Substitutions in a minibinder against a Halalkalibacterium halodurans N-acetyltransferase domain-containing protein

Target sequence: MTIVHAEKKDAKEIHSVLHQAFDEYRYATPPTTALREAVSDIEQELTSGTQVLLYKHNDKCVGMVKFVVHDKQLYFFRLSVIPEARNQGIARRLIDHLMTLAKEQKCATVVCKVRADMAQNVAFYDSLGFANTKEEMMERSDGARLNVITMEYKLGGR

Starting minibinder sequence: DEEKMTSADKVIKLARELLEKVKRRYPKADVTLTIAREEDIVTITVRYGGRIILRVKVSEDDDDDDDDDYFAAIFLLKLAFKRLFRRLRRRR

Predicted structure:
């Protein structure tokens, strides 16, 4: 198994992993934006600052994560593992790789955003050493209110 | 509290503020902002000299377990305009 830094030519593979991982939201109302990303959208992202790691097992991509580096922070999002590859530590390994990249780029933190009502996700990041540093209330157009947590991992060094 | 704003509205507001800063500092720069709506998706496109330097899509309502669209758009807008300011400064 290997983790590789994606290139523009990998956009179809990124699309495939993303769509497999988010398929469980197919009937969400409205449908998840992840399932409405086109290959051309992913190509554009890769040219405008978004970076992607791919997790490959036997030449099959089974996991991925998107990230951006800005102001000494590595922000990651769309962490995706296809259903049949879950619970094998793939998400943990992708995050560990991001921490290595963040250290190499001299970032101060690795950051993600998590909905507070997704207790499993919060617990997962907490178990990896991320801390809740900020909570924000978000309001949807239908009046629903969502509490979003910023979770941060501080990189070592004084 | 005075005005209800969606996630997309907040991203649009930031994009307009950043464009205004560029135009104030570099009034002759060929920088444009296009906002398009299709269903619940708002697409924000920033162009410099006719070339797209950023395109982000934001749902007016976030719809999955992972509320990434809004925050990714904020991060990417800030990055794109930081790079644009750097490029414009070097031309002067």
């Amino acid at each position: 198994m290997t983790i590789v830094h994606a290139e523009k030519k990998d956009a179809k593979e990124i699309h495939s992993v993303l769509h497999q991982a988010f398929d469980e939201y197919r009937y969400a109302t409205p449908p998840t934006t992840a399932l409405r990303e086109a290959v051309s959208d992913i190509e554009q992202e890769l040219t405008s600052g978004t970076q992607v790691l791919l997790y490959k097992h036997n030449d099959k991509c089974v996991g991925m994560v998107k990230f951006v580096v800005h102001d000494k922070q590595l922000y990651f999002f769309r962490l995706s593992v296809i259903p049949e590859a879950r619970n094998q530590g793939i998400a943990r390994r992708l995050i560990d790789h991001l921490m290595t990249l963040a250290k190499e780029q001299k970032c101060a933190t690795v950051v993600c955003k998590v909905r507070a009502d997704m207790a499993q996700n919060v617990a997962f990041y907490d178990s990896l050493g991320f801390a809740n540093t900020k909570e924000e209330m978000m309001e949807r157009s239908d009046g629903a209110r969502l509490n979003v947590i910023t979770m941060e991992y501080k990189l070592g060094g004084r | 509290d005075e005005e209800k704003m969606t996630s997309a509205d907040k991203v649009i507001k930031l994009a307009r503020e950043l464009l205004e800063k560029v135009k104030r500092r570099y009034p002759k720069a060929d920088v444009t902002l296009t906002i398009a709506r299709e269903e619940d998706i708002v697409t924000i496109t920033v162009r410099y000299g006719g070339r797209i330097i950023l395109r982000v899509k934001v749902s007016e309502d976030d719809d999955d377990d992972d509320d990434d669209d809004y925050f990714a758009a904020i991060f990417l807008l800030k990055l794109a305009f930081k790079r644009l300011f750097r490029r414009l400064r070097r031309r002067r």

All structures and binding outcomes here come from computation, and none from experimental measurement.

Mutant 1. F75Y raises predicted affinity over the starting design. In the binder's second helix, F75 rests against the target's Y75, which happens to share its number. The tyrosine keeps that contact, reaches target H70 and forms a hydrogen bond with target Q73. The added hydroxyl probably helps because it finds a polar partner while the ring stays in place. This mutant becomes the baseline.

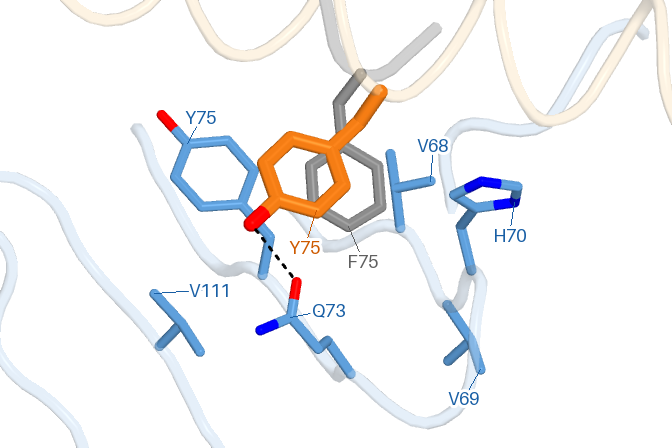
F75Y beside target V68, H70, Q73 and Y75, with the old side chain in gray, the new one in orange and target residues in blue. Each close-up shows one of several predicted models, with close polar atoms joined by dashes; the discussion ignores those that don't recur across predictions.

Mutant 2. With Y75G, predicted affinity falls sharply. The binder's tyrosine lies against target H70 and Y75 and bonds to Q73, whereas the glycine version cannot be placed on the target with confidence. Glycine removes the whole side chain and also tends to destabilize helices, and either effect could contribute. The baseline keeps Y75.

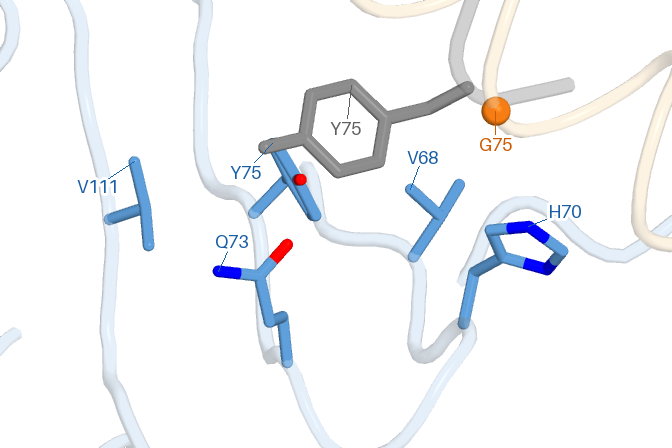
Y75G with target V68, H70, Q73, Y75 and V111.

Mutant 3. F71W + L79N brings a rise in predicted affinity. Both positions are in the binder's second helix. W71 touches target Y75, K113 and E136 as the phenylalanine does, but lacks its contact with V148. L79 only grazes the target around V68 to H70, while N79 hydrogen-bonds to the V69 backbone and to H70. The backbone of binder R55 also gains a bond to target S48. An amide plausibly suits these polar groups better than a loosely seated leucine, though the two substitutions are not tested apart. Both enter the baseline.

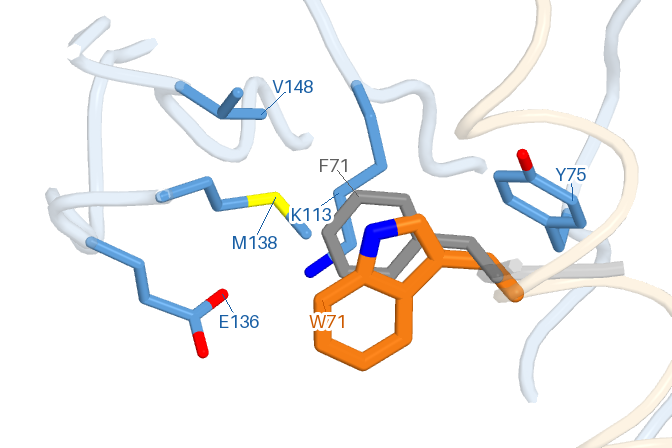
F71W among target Y75, K113, E136, M138 and V148.

Mutant 4. Predicted affinity falls with D69E. Binder D69, in the second helix, hydrogen-bonds to target T33 and forms a salt bridge with R78, close to the like-charged E37. Glutamate retains the salt bridge and the unfavorable neighbor but loses the bond to T33. In this setting, the extra methylene seems to move the carboxylate away from the threonine. The baseline is unchanged.

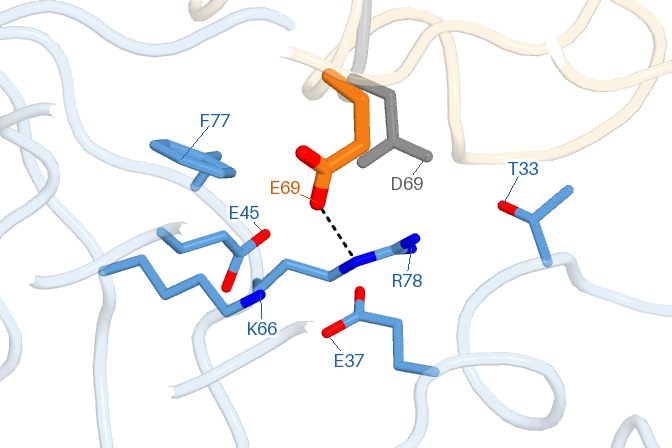
D69E near target T33, E37 and R78.

Mutant 5. For D62I + D67V + D69E, predicted affinity rises. In the binder loop leading into the second helix, D62 hardly reaches target R140, whereas I62 lies against M138 and bonds to R140 through its backbone. In the helix, V67 trades the aspartate's contact with target M138 for R115 and V148. This time E69 does hydrogen-bond to target T33, and it no longer sits by E37 or R78. Binder D63 gains bonds to target T32 and the T33 backbone, while binder D68 loses one to target Y75.

Since D69E alone lowers predicted affinity, the benefit likely comes from replacing two acids with nonpolar side chains that suit methionine, valine and the aliphatic stem of arginine. The glutamate's effect may also depend on its neighbors. All three substitutions are carried forward.

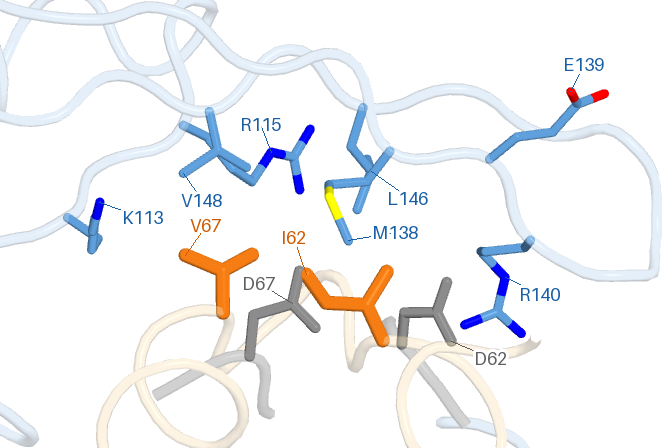
D62I and D67V with target R115, M138, R140, L146 and V148.

Mutant 6. I62A lowers predicted affinity. Alanine makes no lasting contact with the target, giving up both the isoleucine's packing with M138 and its backbone bond to R140. Nearby, binder D61 loses packing with target R140 and S141, and binder D63 loses its bond to target T32, although V67 picks up target K113. The larger nonpolar side chain appears to help seat this whole stretch of loop. I62 stays.

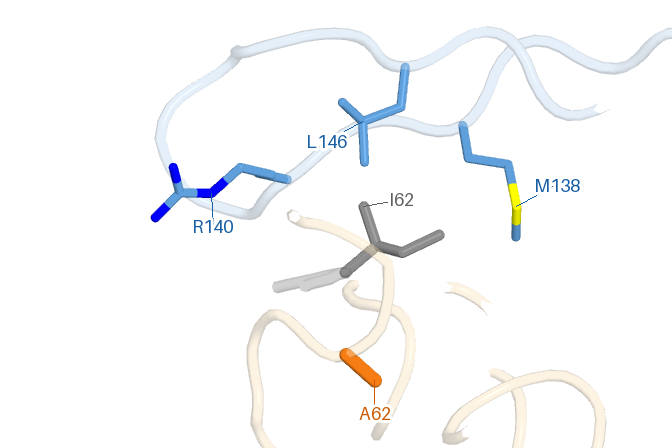
I62A facing target M138, R140 and L146.

Mutant 7. E39M + K78H leaves predicted affinity about level. Binder E39, in a loop, only brushes target R36, and methionine there has no persistent partner. In the second helix, H78 leans on target H70 just as the lysine does. Binder D63 loses its hold on target T32, and binder Y75 its contact with target V68, at no evident net cost. Neither substitution is adopted.

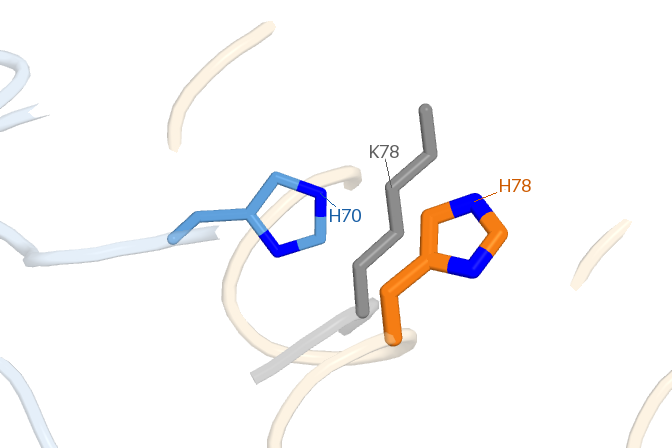
K78H next to target H70.

Mutant 8. Predicted affinity rises with D64P. This binder loop residue keeps its backbone bond to target R115 and its contact with L146, while the salt bridge with R140 gives way to packing against that arginine. Proline may fix the loop in a shape that fits the target, and it also removes a charge from a crowded run of aspartates. Those effects presumably outweigh the lost ion pair. P64 joins the baseline.

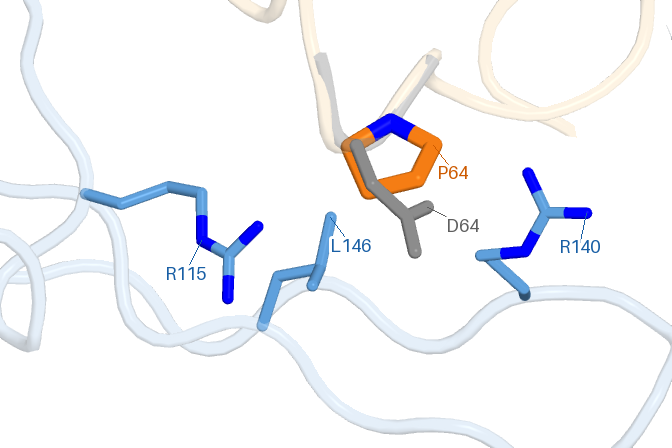
D64P with target R115, R140 and L146.

Mutant 9. L54Q + W71T + A72L causes a large fall in predicted affinity. Binder position 54, in the third strand, only skims target S48 with either side chain. T71 still touches target Y75 and K113 and adds a hydrogen bond to the lysine, but it misses M138 and V148, which the tryptophan reaches in this baseline. L72 adds target V68 to the alanine's contact with F77. Elsewhere contacts shift both ways, with binder K57 losing packing against target D41 and binder D66 against target F22. Losing the broad indole surface is a plausible cause, but crowding by leucine or a less stable strand could share the blame. The baseline stands.

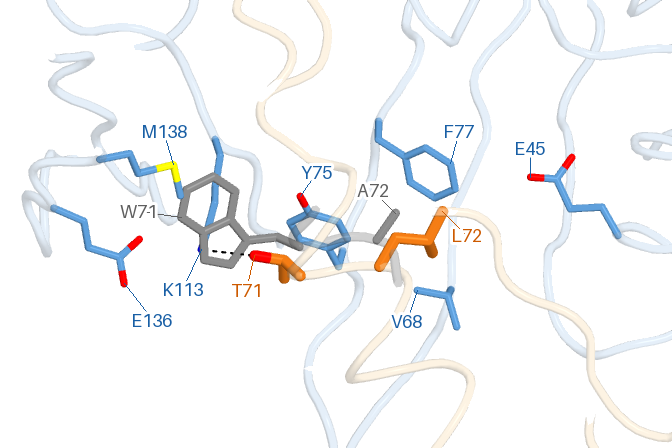
W71T and A72L with target V68, Y75, F77, K113 and M138.

Mutant 10. With S59F + Y75R + R83Y, predicted affinity falls. F59, in the binder's third strand, contacts target T33 and R36, where serine scarcely meets T33. However, binder I41 loses target R36 and binder E69 loses target T33, so the ring may simply displace existing partners. R75 preserves the bond to target Q73 and the contact with target Y75, but packs with H70 in place of V68 and Q73. Further along the helix, Y83 gives up the arginine's bond to the target S48 backbone and finds no replacement. The cost cannot be assigned to one substitution, and none is kept.

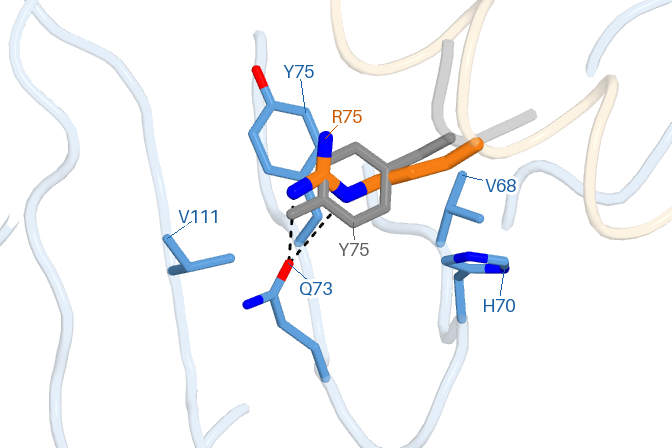
Y75R beside target V68, H70, Q73 and Y75.

Mutant 11. K4E + D66Y + E69R sends predicted affinity steeply down. Near the binder's N-terminus, E4 turns a salt bridge with target E139 into a meeting of like charges. In the loop, D66 touches target F22 and pairs with R78, whereas Y66 engages nothing consistently. R69 gains a salt bridge with target E37, but drops the bond to T33 and sits near the positive R78. Binder P64, V67 and W71 also lose some packing. Removing an acid from beside target R78 while bringing in a base is a likely contributor, though it is not isolated. The baseline is retained.

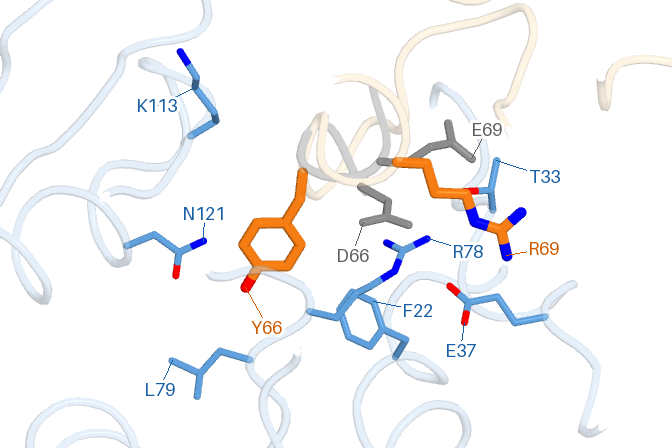
D66Y and E69R near target F22, T33, E37 and R78.

Mutant 12. V42A produces a fall in predicted affinity. Neither side chain at this position in the binder's second strand has a stable target contact, so direct contacts do not explain the result. Binder Y75 shifts from target V68 and Q73 toward H70, losing its Q73 hydrogen bond, while binder N79 gains a bond to target H70. Valine favors strands more than alanine does and may support the fold that positions the helix. V42 remains.

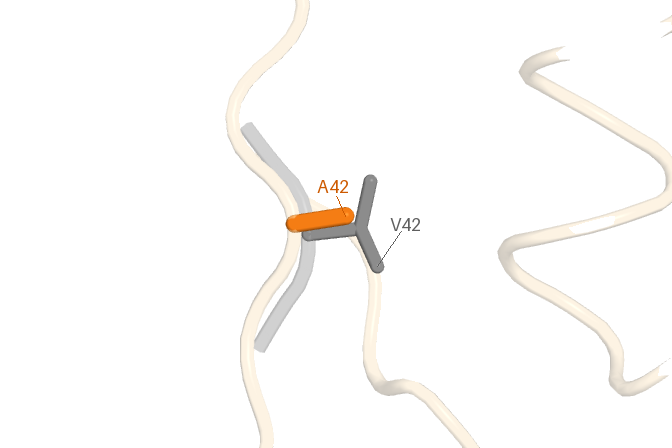
V42A, with no target residue near enough to be drawn.

Mutant 13. Predicted affinity falls for D1Y + I62V + Y70F. Binder residue 1 stays clear of the target in both forms. V62 keeps the isoleucine's interactions and adds packing with target R140 and L146, and F70 meets target M138 as the tyrosine does. These local contacts offer no clear reason for the decline. Possibly relevant are the losses elsewhere: binder D68's backbone bond to target Y75, binder W71's contact with target V148 and binder Y75's packing with target Q73. The substitutions are dropped.

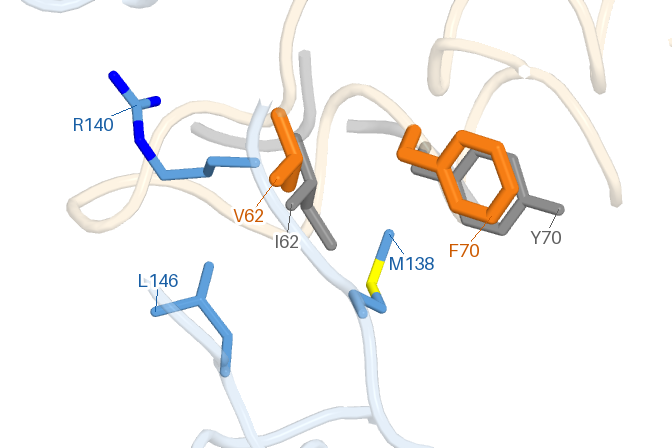
I62V and Y70F with target M138, R140 and L146.

Mutant 14. Under K4Q + D61T, predicted affinity falls by a wide margin. Binder Q4 cannot reproduce the lysine's salt bridge with target E139. Binder D61, in the loop, lies against target R140 and S141 and hydrogen-bonds to both the side chain and backbone of S141, while threonine makes only a glancing contact with that serine. Binder I62, P64 and D66 each lose an interaction too, and new contacts from binder T6 and S7 fail to compensate. The carboxylate may be an anchor for the loop, although K4Q changes alongside it. The baseline does not change.

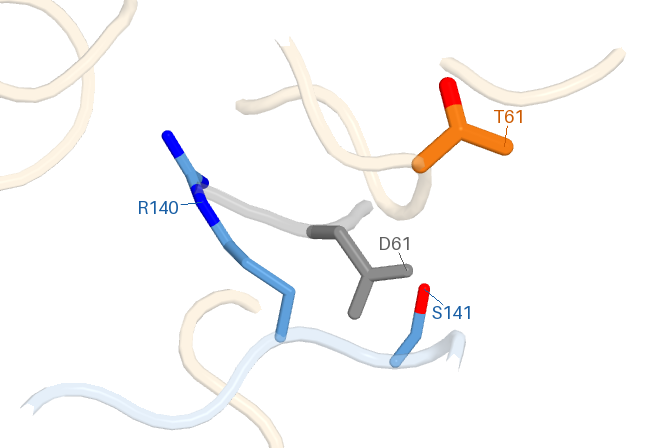
D61T beside target R140 and S141.

Mutant 15. After A72G, predicted affinity holds roughly steady. The binder's alanine rests on target F77, while glycine only grazes target Y75 and F77, and binder E69 gains a salt bridge with target R78. Either the methyl group contributes little or the new ion pair offsets its loss. The baseline keeps A72.

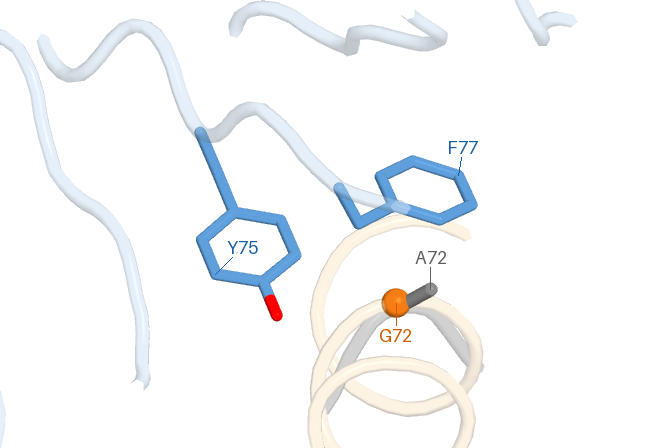
A72G near target Y75 and F77.

Mutant 16. K4R makes no clear difference to predicted affinity. The binder's arginine lacks the lysine's salt bridge with target E139 and settles on no other partner, while binder W71 gains contact with target E136. The salt bridge therefore looks dispensable, which points toward the other substitutions as the main causes of the large falls in mutants 11 and 14. K4 is retained.

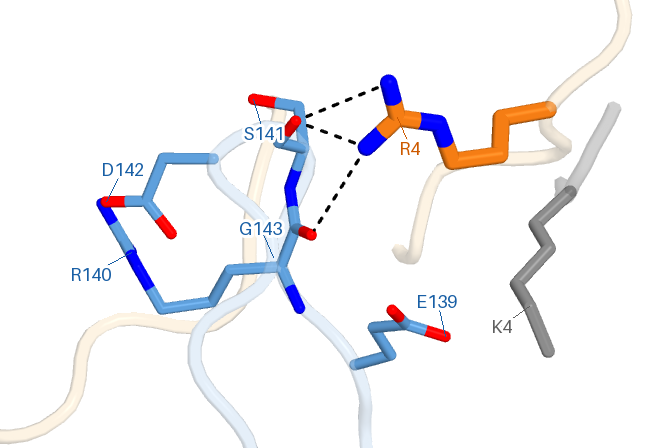
K4R near target E139, R140 and S141.

The best design overall is mutant 8, which carries D62I + D64P + D67V + D69E + F71W + F75Y + L79N. Its predicted affinity is far higher than that of the starting design, and its interface is modelled with confidence.

Final minibinder sequence: DEEKMTSADKVIKLARELLEKVKRRYPKADVTLTIAREEDIVTITVRYGGRIILRVKVSEDIDPDDVDEYWAAIYLLKNAFKRLFRRLRRRR

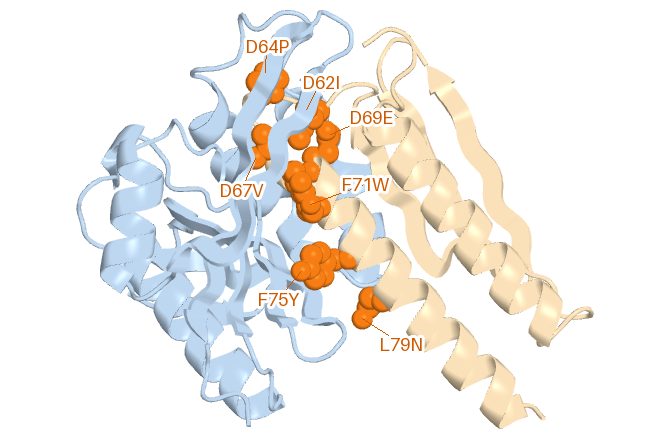
The whole final complex, with the target in pale blue, the binder in pale orange and side chains that differ from the start as orange spheres.

Against this target, the predictions favor an interface carried by the binder's second helix and the loop before it. Binder position 75 does best with tyrosine, whose ring meets target Y75 and whose hydroxyl can bond to Q73. The best design also has a large aromatic at binder 71, spanning target Y75, K113, M138 and V148, and an amide at binder 79 for the target V69 backbone, although neither is tested alone. Small side chains suffice at binder 72, while binder 78 appears tolerant.

In and just after the loop, the predictions favor a mixture of nonpolar and acidic residues. Isoleucine at binder 62, proline at 64 and valine at 67 cover target R115, M138, R140, L146 and V148. Acids are worth keeping where they have defined partners: binder D61 with target S141, D66 with target R78, and position 69 with target T33, where the suitable length seems to depend on the surrounding residues.

The predictions argue against glycine at binder 75 and alanine at 62 or 42, the last despite its distance from the target. With less certainty, because these changes come in groups, they also discourage shrinking binder W71, replacing binder D61 or D66, and placing a positive charge beside target R78.